# Reading a nanobody's interface with a DUF655 domain-containing protein

The starting design is a nanobody that rests all three CDR loops and part of its framework against a DUF655 domain-containing protein.

Target: MMSGFIKKRFYYEEFAIILSYNIPQKFIKEKRQQLYFPRLKEVYSQAIGKDYYTLLEIVSDPTIVLQKGETVYIGKGSPKVKRVSARLIYDELSDDAKLFLDEALRRLVKENEKKFVDFFNNAGPLSPRAHALEMLPRIGKKTVEKILFERNIKFFESYEDIKKRAGISNLEDIIFERLKIEVTSKEKLNFYLFAKGVQNTIEERTSI

Starting design: EVQLVESGGGLVQAGGSLRLSCVASGIDISSDTLAWYRQPPGNERDWVATITGSSTYYADSVKGRFTVSRDNAKNTLYLQMNSLEPEDTATYYCWDLDDNIWGQGTLVTVSS

Structure prediction before any mutation:
């Protein structure tokens, strides 16, 4: 996303990874009351947004085949996606989509290195009892102290730099585990570090 | 350009009140996790308050005196500071966790 563009209100996804193509009717969320005719040939798929981890229902023409694991453009003028028809919560994913989710999340952790490195460089305390970094699994106070010490000397440049200077050998797994908790939790979490799209979906469903 | 700009700092007598503003441009912060920090002269940056969804959290040193809130129509985060004490003297910064953006700060000086 270029710095000269204004992001309005919601964290819109431009790209998504296909989790499941041509989902069974029982998982389709789009309302069809007024469309008794012609929609019967549209194909519904489930995907995860690349930037904010939003779980999505997307619609394509029957002549378009989307492959599991394929990254597709979902913005205006998409050649493969007719529209985004719903934002989903984890429990609304098909079984096929749930089975692929781990692989998709691991890819996104690998591909989004800059965003996660920036989190390590800038994160601070969020409550009296917790630094944002402590919300990562298996990251305790000693490791947070090491991270803070090292980043104060020089900002981290990469996953490898964090692993080396903070002594965190399984960094990508740790990030994946937290992201999975955020995407799959049935209850609203007190804090979302990464999955803003999921947080927004849950909040809209429960807004008073 | 995406940025956060703090304002509302200044000189105030002990026991007084100030309201700090953090105005966002280029992004919509209405659903973001946002926090206030402060840096006393010659000291490290300390956490003050956080707002996420409908929940708020406060450092013990400011609980009961400070209130964090937001106005979605104005795309603005607020910190209402009451019963100010000289130890509240600091540069106050806002941070947006979701966009990982800091403001440049506004100075608050509390005279005894």
């Amino acid at each position: 996303m270029m710095s000269g563009f204004i992001k309005k209100r919601f964290y819109y996804e431009e790209f998504a990874i296909i989790l499941s193509y041509n989902i069974p009717q029982k998982f389709i969320k789009e309302k069809r009351q007024q469309l008794y005719f012609p929609r019967l040939k549209e194909v519904y798929s489930q995907a995860i947004g690349k930037d904010y981890y939003t779980l999505l229902e997307i619609v394509s023409d029957p002549t378009i085949v989307l492959q599991k694991g394929e990254t597709v453009y979902i913005g205006k003028g998409s050649p493969k996606v007719k529209r985004v028809s719903a934002r989903l919560i984890y429990d609304e994913l098909s079984d096929d989509a749930k089975l692929f989710l781990d692989e998709a999340l691991r890819r996104l952790v690998k591909e989004n290195e800059k965003k996660f490195v920036d989190f390590f460089n800038n994160a601070g305390p969020l409550s009296p009892r917790a630094h944002a970094l402590e919300m990562l699994p298996r990251i305790g106070k000693k490791t947070v102290e090491k991270i803070l010490f090292e980043r104060n000397i020089k900002f981290f440049e990469s996953y490898e730099d964090i692993k080396k200077r903070a002594g965190i050998s399984n960094l990508e797994d740790i990030i994946f585990e937290r992201l999975k908790i955020e995407v799959t939790s049935k209850e609203k979490l007190n804090f979302y570090l990464f999955a803003k799209g999921v947080q927004n979906t849950i909040e809209e469903r429960t807004s008073i | 350009e995406v940025q956060l700009v703090e304002s509302g700092g200044g000189l105030v007598q002990a026991g007084g009140s100030l309201r700090l503003s953090c105005v966002a441009s280029g992004i919509d912060i209405s659903s973001d996790t946002l926090a206030w920090y402060r840096q006393p002269p010659g000291n490290e940056r300390d956490w003050v308050a956080t707002i996420t969804g409908s929940s708020t959290y406060y450092a013990d040193s400011v609980k009961g005196r400070f209130t964090v809130s937001r106005d979605n129509a104005k795309n603005t985060l607020y910190l209402q500071m009451n019963s100010l004490e000289p130890e509240d003297t600091a540069t106050y910064y806002c941070w947006d966790l979701d966009d990982n953006i800091w403001g440049q700060g506004t100075l608050v000086t509390v005279s005894s």

Numbering is sequential along each chain, with no antibody scheme. The binder's CDR1 meets target Lys8, Arg9, Tyr11 and Lys196, while CDR2 covers target Phe191. Framework Trp47 lies along the target's Pro125–Pro128 loop, and CDR3 reaches target Phe119 and Leu193. Every structure and binding effect here is computed, not measured. Each variant is built on and compared with the best so far, the working design.

## Tyrosine in place of Gly53

Q: Gly53, in CDR2, just grazes target Glu203. What's the binding verdict on tyrosine here?

A: Unfavorable: weaker predicted binding. No reliable pose emerges, so we can only guess that the loop needs glycine's small size or flexibility.

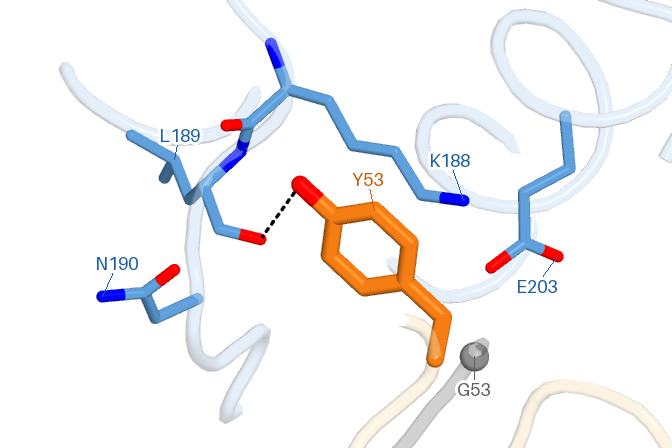
Tyrosine (orange) in place of Gly53 (gray), with target Lys188, Asn190 and Glu203 (blue). These views use one predicted model apiece and draw its polar contacts as dashes; the text goes by what most predictions agree on, which may be fewer bonds.

## Proline in place of Ser31, aspartate in place of Tyr57

Q: CDR1's Ser31 hydrogen-bonds to target Lys196 and Asn200, and CDR2's Tyr57 rests against target Ser127 and Phe191. Is this pair of replacements neutral for binding?

A: No, it's predicted to be detrimental. The binder's placement becomes uncertain, and either a stiffened loop or a lost ring could be responsible.

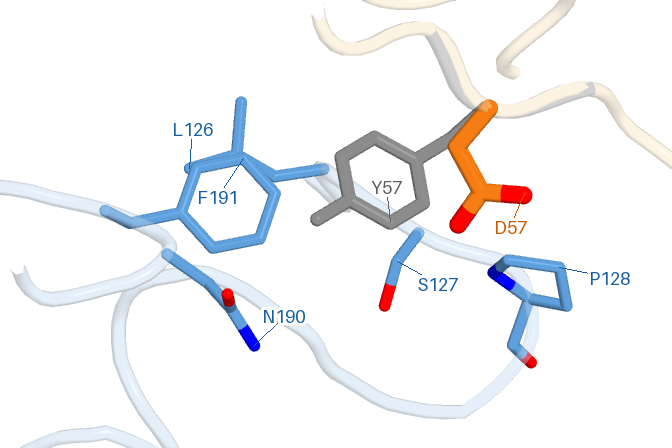
Aspartate in place of Tyr57, overlaid on the earlier pose, with target Ser127 and Phe191.

## Histidine in place of Asn100

Q: CDR3's Asn100 hydrogen-bonds to the target backbone at Asp118 and touches Asn122. Does histidine reduce the binder's hold?

A: No, the predicted hold becomes firmer, and this becomes the working design. His100 bonds to the target backbone at Lys115 and lies against Asp118, Phe119 and Asn122. Its ring probably covers this helix better than the smaller amide.

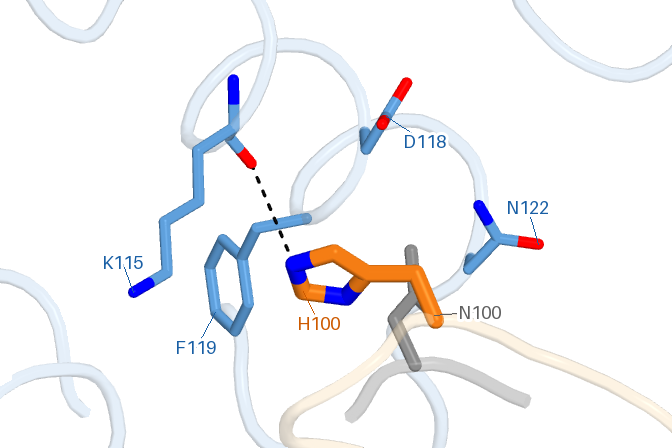
Histidine in place of Asn100, with target Lys115, Asp118, Phe119 and Asn122.

## Arginine in place of Asp32, asparagine in place of Asp98

Q: CDR1's Asp32 hydrogen-bonds to target Tyr11, and CDR3's Asp98 forms a salt bridge with target Lys196. What's the verdict?

A: Unfavorable: much weaker predicted binding, without a dependable pose. Removing acids and adding positive charge near a lysine plausibly turns attraction into repulsion.

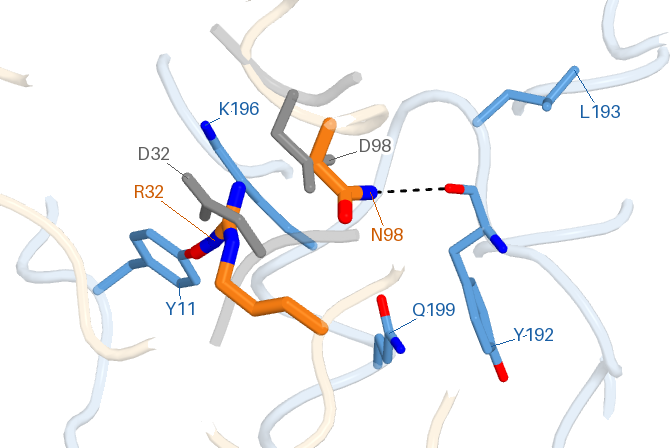
Arginine in place of Asp32 and asparagine in place of Asp98, with target Tyr11 and Lys196.

## Arginine in place of Tyr57

Q: The binder's Tyr57 leans on target Ser127 and Phe191. Is arginine a neutral change?

A: No, it's predicted to be severely detrimental. The complex is poorly defined, but a flexible, charged chain seems a poor substitute for a ring beside phenylalanine.

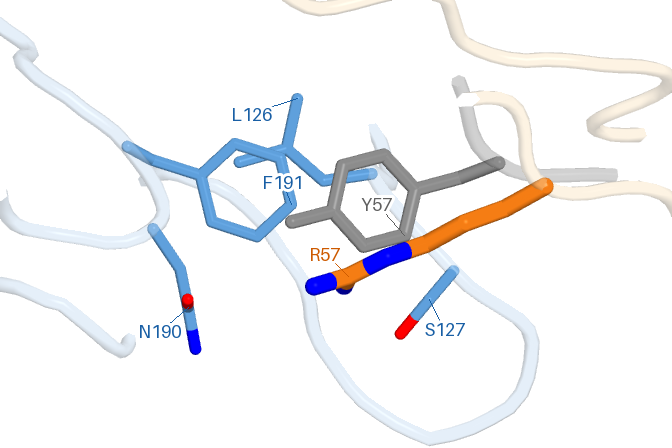
Arginine in place of Tyr57, with target Ser127 and Phe191.

## Serine in place of Asp32

Q: The binder's Asp32 hydrogen-bonds to target Tyr11. Does serine, also small and polar, loosen the hold?

A: Yes, the predicted hold is greatly reduced, and no convincing pose remains. Serine presumably lacks the reach or negative charge this spot needs.

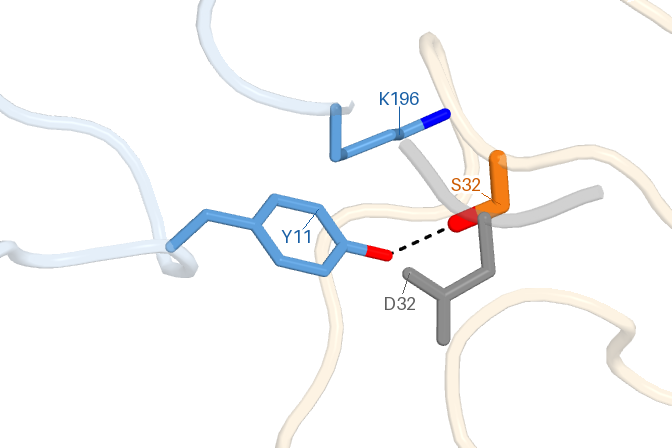
Serine in place of Asp32, with target Tyr11 and Lys196.

## Tyrosine in place of Ser31, phenylalanine in place of Leu97

Q: CDR1's Ser31 touches target Tyr11 and makes a backbone hydrogen bond with Lys196. CDR3's Leu97 sits against target Leu126 and Leu193. What's the verdict on two aromatic rings?

A: Favorable: much stronger predicted binding, so both are carried forward. Tyr31 keeps target Tyr11 but loses the backbone bond, while Phe97 adds target Phe119 and Ala132 to the leucines. CDR2 gains hydrogen bonds to target Lys188, Asn190 and Glu203, though some packing elsewhere lapses. A better-filled hydrophobic patch is plausible, but neither replacement can take sole credit.

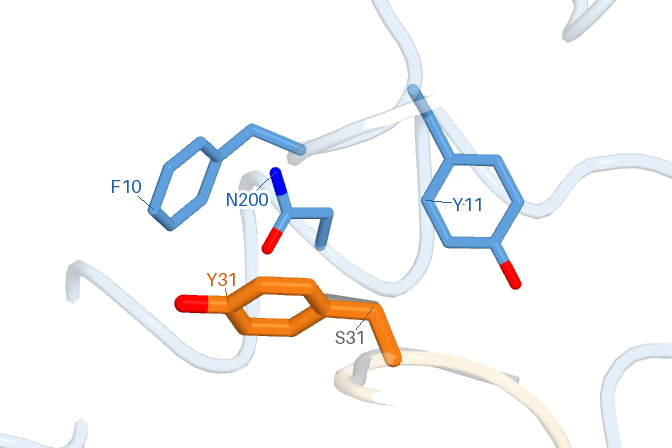
Tyrosine in place of Ser31, with target Phe10, Tyr11 and Asn200.

## Glutamate in place of both Asp28 and Tyr57

Q: CDR1's Asp28 lies against target Lys8 and Arg9. The binder's Tyr57 touches target Phe191 and bonds to Asn190's backbone. Is this variant neutral?

A: No, it's predicted to be highly detrimental, with no trustworthy pose. The earlier arginine result makes the loss of Tyr57 the likelier cause.

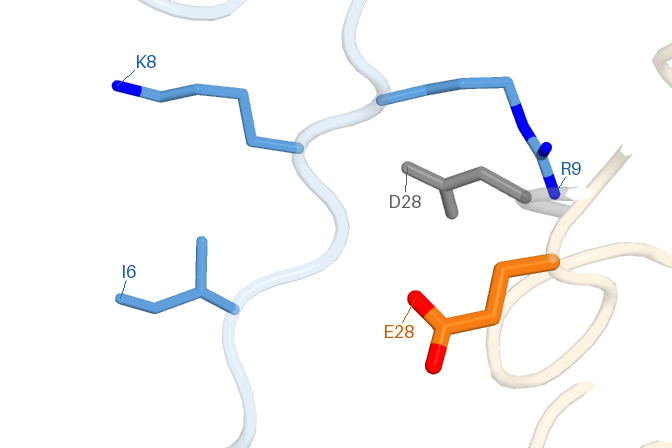
Glutamate in place of Asp28, with target Ile6, Lys8 and Arg9.

## Threonine in place of Asp28, arginine in place of Gly53

Q: The binder's Asp28 contacts target Lys8 and Arg9, and its Gly53 brushes target Gln199 and Glu203. Do these replacements reduce the hold?

A: Yes, the predicted hold drops sharply, and the binder cannot be placed reliably. Bulk at position 53 may again be the trouble, though threonine could contribute.

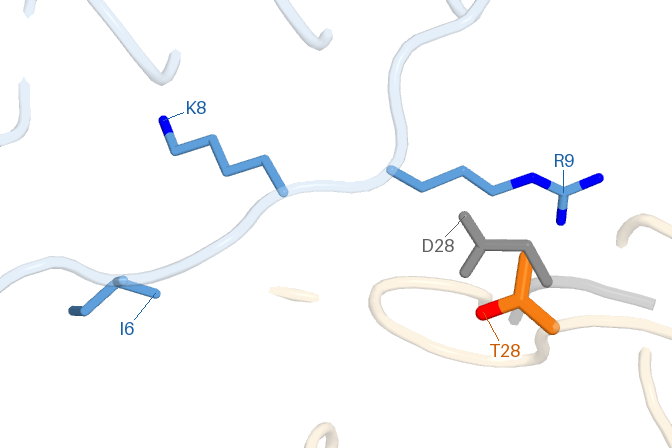
Threonine in place of Asp28, with target Ile6, Lys8 and Arg9.

## Threonine in place of Tyr31, aspartate in place of His100

Q: The binder's Tyr31 rests on target Tyr11, and its His100 on target Asp118 and Asn122. What's the verdict?

A: Unfavorable: far weaker predicted binding and an unsettled pose. Both rings are gone, and the new acid may repel target Asp118.

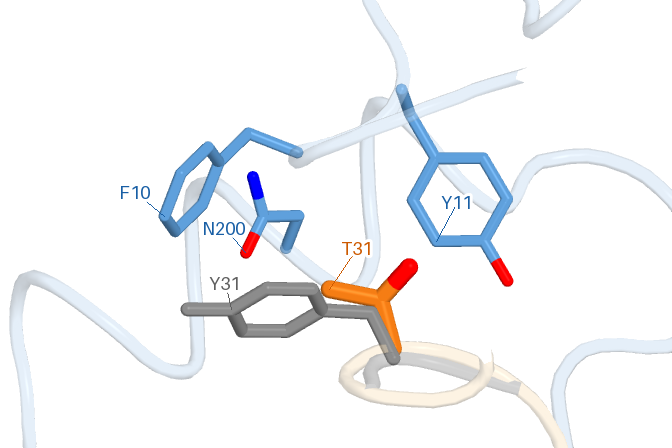
Threonine in place of Tyr31, overlaid on the earlier pose, with target Tyr11 and Asn200.

## Glutamate in place of Asp28

Q: The binder's Asp28 sits against target Lys8 and Arg9. Is lengthening this acid, on its own, neutral?

A: Yes, about neutral in the prediction, so the working design stays. Glu28 settles on target Phe10 instead. This tolerance points to the loss of Tyr57 as the problem in the double-glutamate variant.

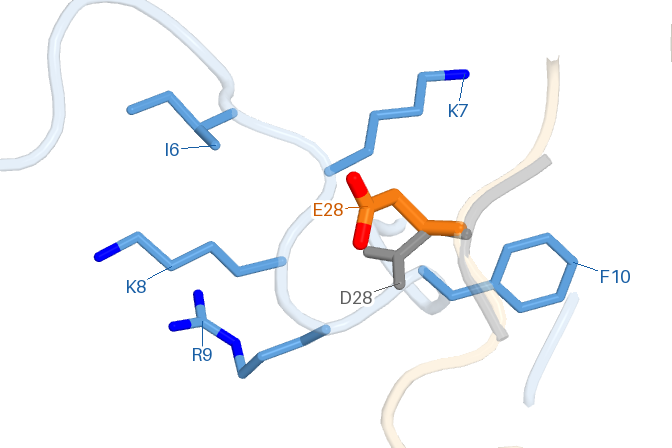
Glutamate in place of Asp28, with target Lys8, Arg9 and Phe10.

## Tyrosine in place of Asp32, valine in place of Thr52

Q: The binder's Asp32 bonds to target Tyr11. CDR2's Thr52 touches target Phe191 and hydrogen-bonds to Gln199. Does this pair weaken the hold?

A: Yes, the predicted hold is far weaker, with no clear pose. Valine lacks threonine's hydroxyl, but the serine variant suggests that losing Asp32 could suffice.

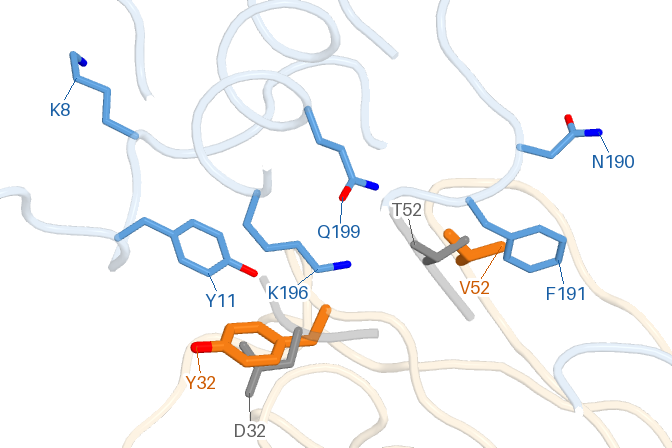
Tyrosine in place of Asp32 and valine in place of Thr52, with target Tyr11, Phe191 and Gln199.

## Serine in place of Asp28, phenylalanine in place of Tyr31

Q: In CDR1, Asp28 meets target Lys8 and Arg9, and Tyr31 meets target Tyr11. What's the verdict?

A: Indifferent: no real predicted change, and neither is kept. Ser28 only skims target Phe10, while Phe31 contacts target Lys8, Tyr11 and Asn200. Both the acid and tyrosine's hydroxyl seem dispensable here.

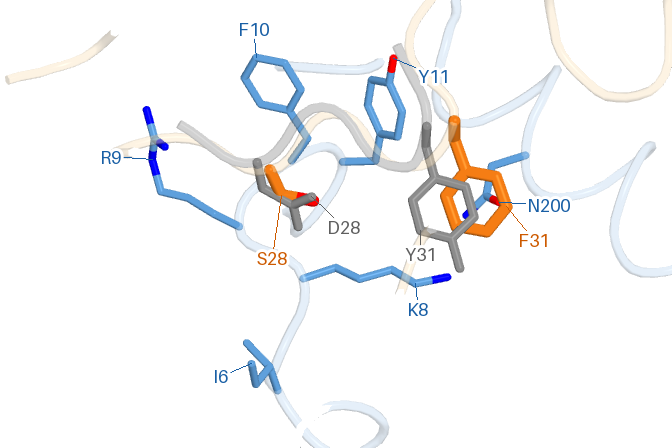
Serine in place of Asp28 and phenylalanine in place of Tyr31, with target Lys8, Phe10 and Tyr11.

## Glycine in place of Asp28, tyrosine in place of Ser54

Q: The binder's Asp28 touches target Lys8 and Arg9, while CDR2's Ser54 hydrogen-bonds to target Lys188 and Glu203. Is this variant neutral?

A: No, it's predicted to be detrimental. Gly28 scarcely reaches target Arg9, and Tyr54 trades serine's bonds for contact with target Ser207. Those lost bonds or a looser CDR1 may explain it.

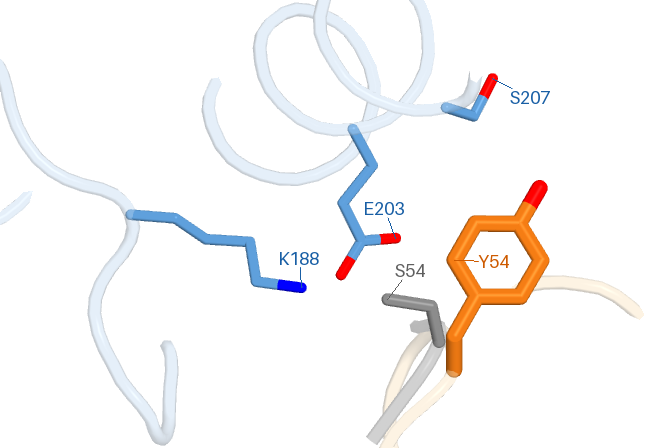
Tyrosine in place of Ser54, with target Lys188, Glu203 and Ser207.

## Threonine in place of both Asp28 and Tyr31

Q: These CDR1 residues cover target Lys8, Arg9 and Tyr11. Do two threonines reduce the hold?

A: Yes, the predicted hold is reduced. Thr28 retains target Lys8, and Thr31 touches target Tyr11 and Asn200, with a backbone bond to Lys196. The contacts don't clearly explain the decline, though the missing ring is a suspect.

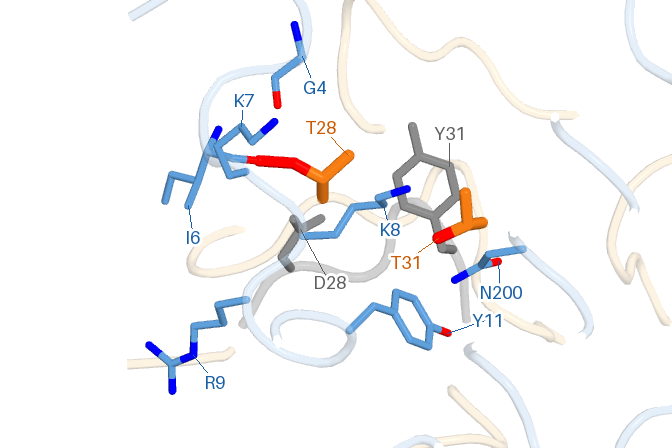
Threonine in place of Asp28 and Tyr31, with target Lys8, Tyr11 and Asn200.

## Glutamate in place of Asp28, tyrosine in place of Asp98

Q: The binder's Asp28 lies on target Lys8 and Arg9, and its Asp98 is salt-bridged to target Lys196. What's the verdict?

A: Favorable: stronger predicted binding, and both join the working design. Tyr98 nestles against target Tyr192, Leu193, Phe194 and Lys196, hydrogen-bonding to Gln199 and Tyr192's backbone. Glu28 meets target Lys8 and Tyr12. The pose shifts, bringing binder Tyr31 to target Gln199, Glu203 and Glu204 and breaking some hydrogen bonds, including binder Asp32's to target Tyr11. Since glutamate alone is neutral, Tyr98 probably drives the gain, its broad packing outweighing the salt bridge.

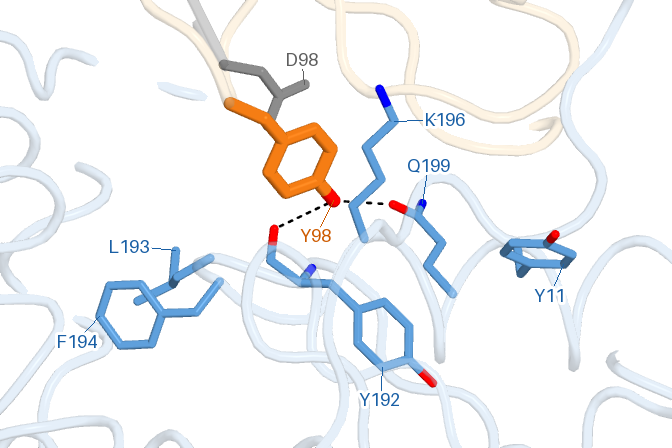
Tyrosine in place of Asp98, with target Tyr192, Leu193, Phe194, Lys196 and Gln199.

## Isoleucine in place of Thr52

Q: The binder's Thr52 touches target Phe191 and hydrogen-bonds to Gln199. Is isoleucine neutral?

A: No, it's predicted to be detrimental. Ile52 contacts target Leu126 and Phe191 but loses the hydrogen bond, and binder Trp47 and Thr50 let go of Leu126. The larger side chain apparently crowds out its neighbors.

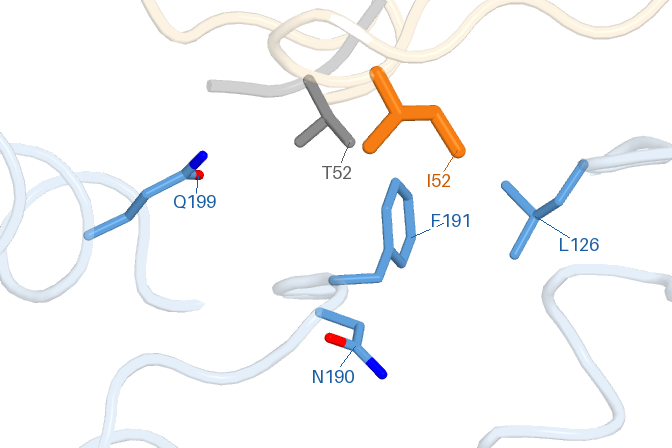
Isoleucine in place of Thr52, with target Leu126, Phe191 and Gln199.

## Isoleucine in place of Ser54, leucine in place of Tyr98

Q: The binder's Ser54 now only grazes target Lys188 and Glu203, while its Tyr98 spans target Tyr192 to Phe194, Lys196 and Gln199. Do aliphatic replacements reduce the hold?

A: Yes, the predicted hold falls steeply, leaving no credible pose. Leucine probably cannot stand in for tyrosine's ring and hydroxyl, though isoleucine may share the blame.

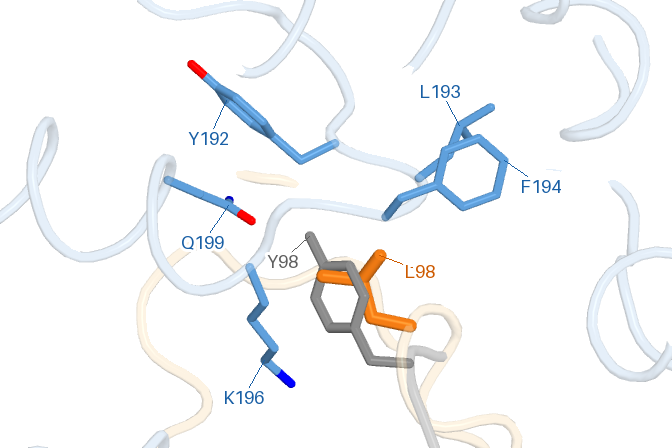
Leucine in place of Tyr98, with target Tyr192, Phe194 and Gln199.

## The final design and what this target wants

The best design carries Glu28, Tyr31, Phe97, Tyr98 and His100, and is predicted to bind far better than the start, with a confidently modelled interface.

Final design: EVQLVESGGGLVQAGGSLRLSCVASGIEISYDTLAWYRQPPGNERDWVATITGSSTYYADSVKGRFTVSRDNAKNTLYLQMNSLEPEDTATYYCWDFYDHIWGQGTLVTVSS

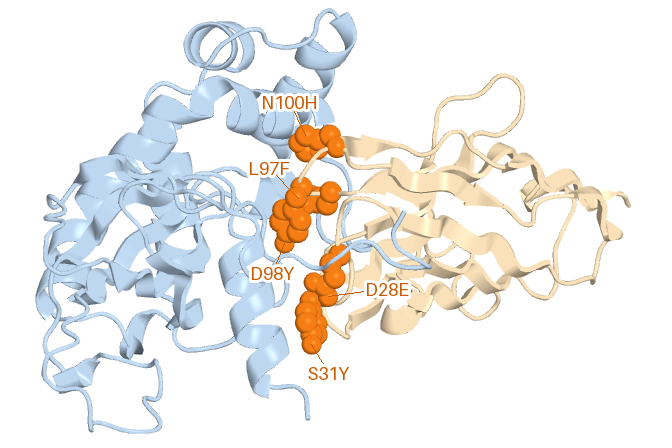
The final complex, with the target pale blue, the binder pale orange and the replaced side chains as orange spheres.

The predictions favor rings in CDR3: Phe97 on the hydrophobic patch of target Phe119, Leu126, Ala132 and Leu193, Tyr98 along target Tyr192 to Phe194, and His100 against target Asp118 and Asn122. In CDR1 they favor an aromatic residue at 31 and aspartate at 32, which ends up salt-bridged to target Lys196. Position 28 is more forgiving.

In CDR2 they favor Tyr57 and the small, polar Thr52 on target Phe191, leaving room for binder Trp47 and Thr50 at target Leu126. They argue against a charge at binder position 57, the loss of Asp32, and extra bulk at 52 or 53. Bulk at 54 and an acid at 100 also look unpromising, though that evidence comes only from paired replacements.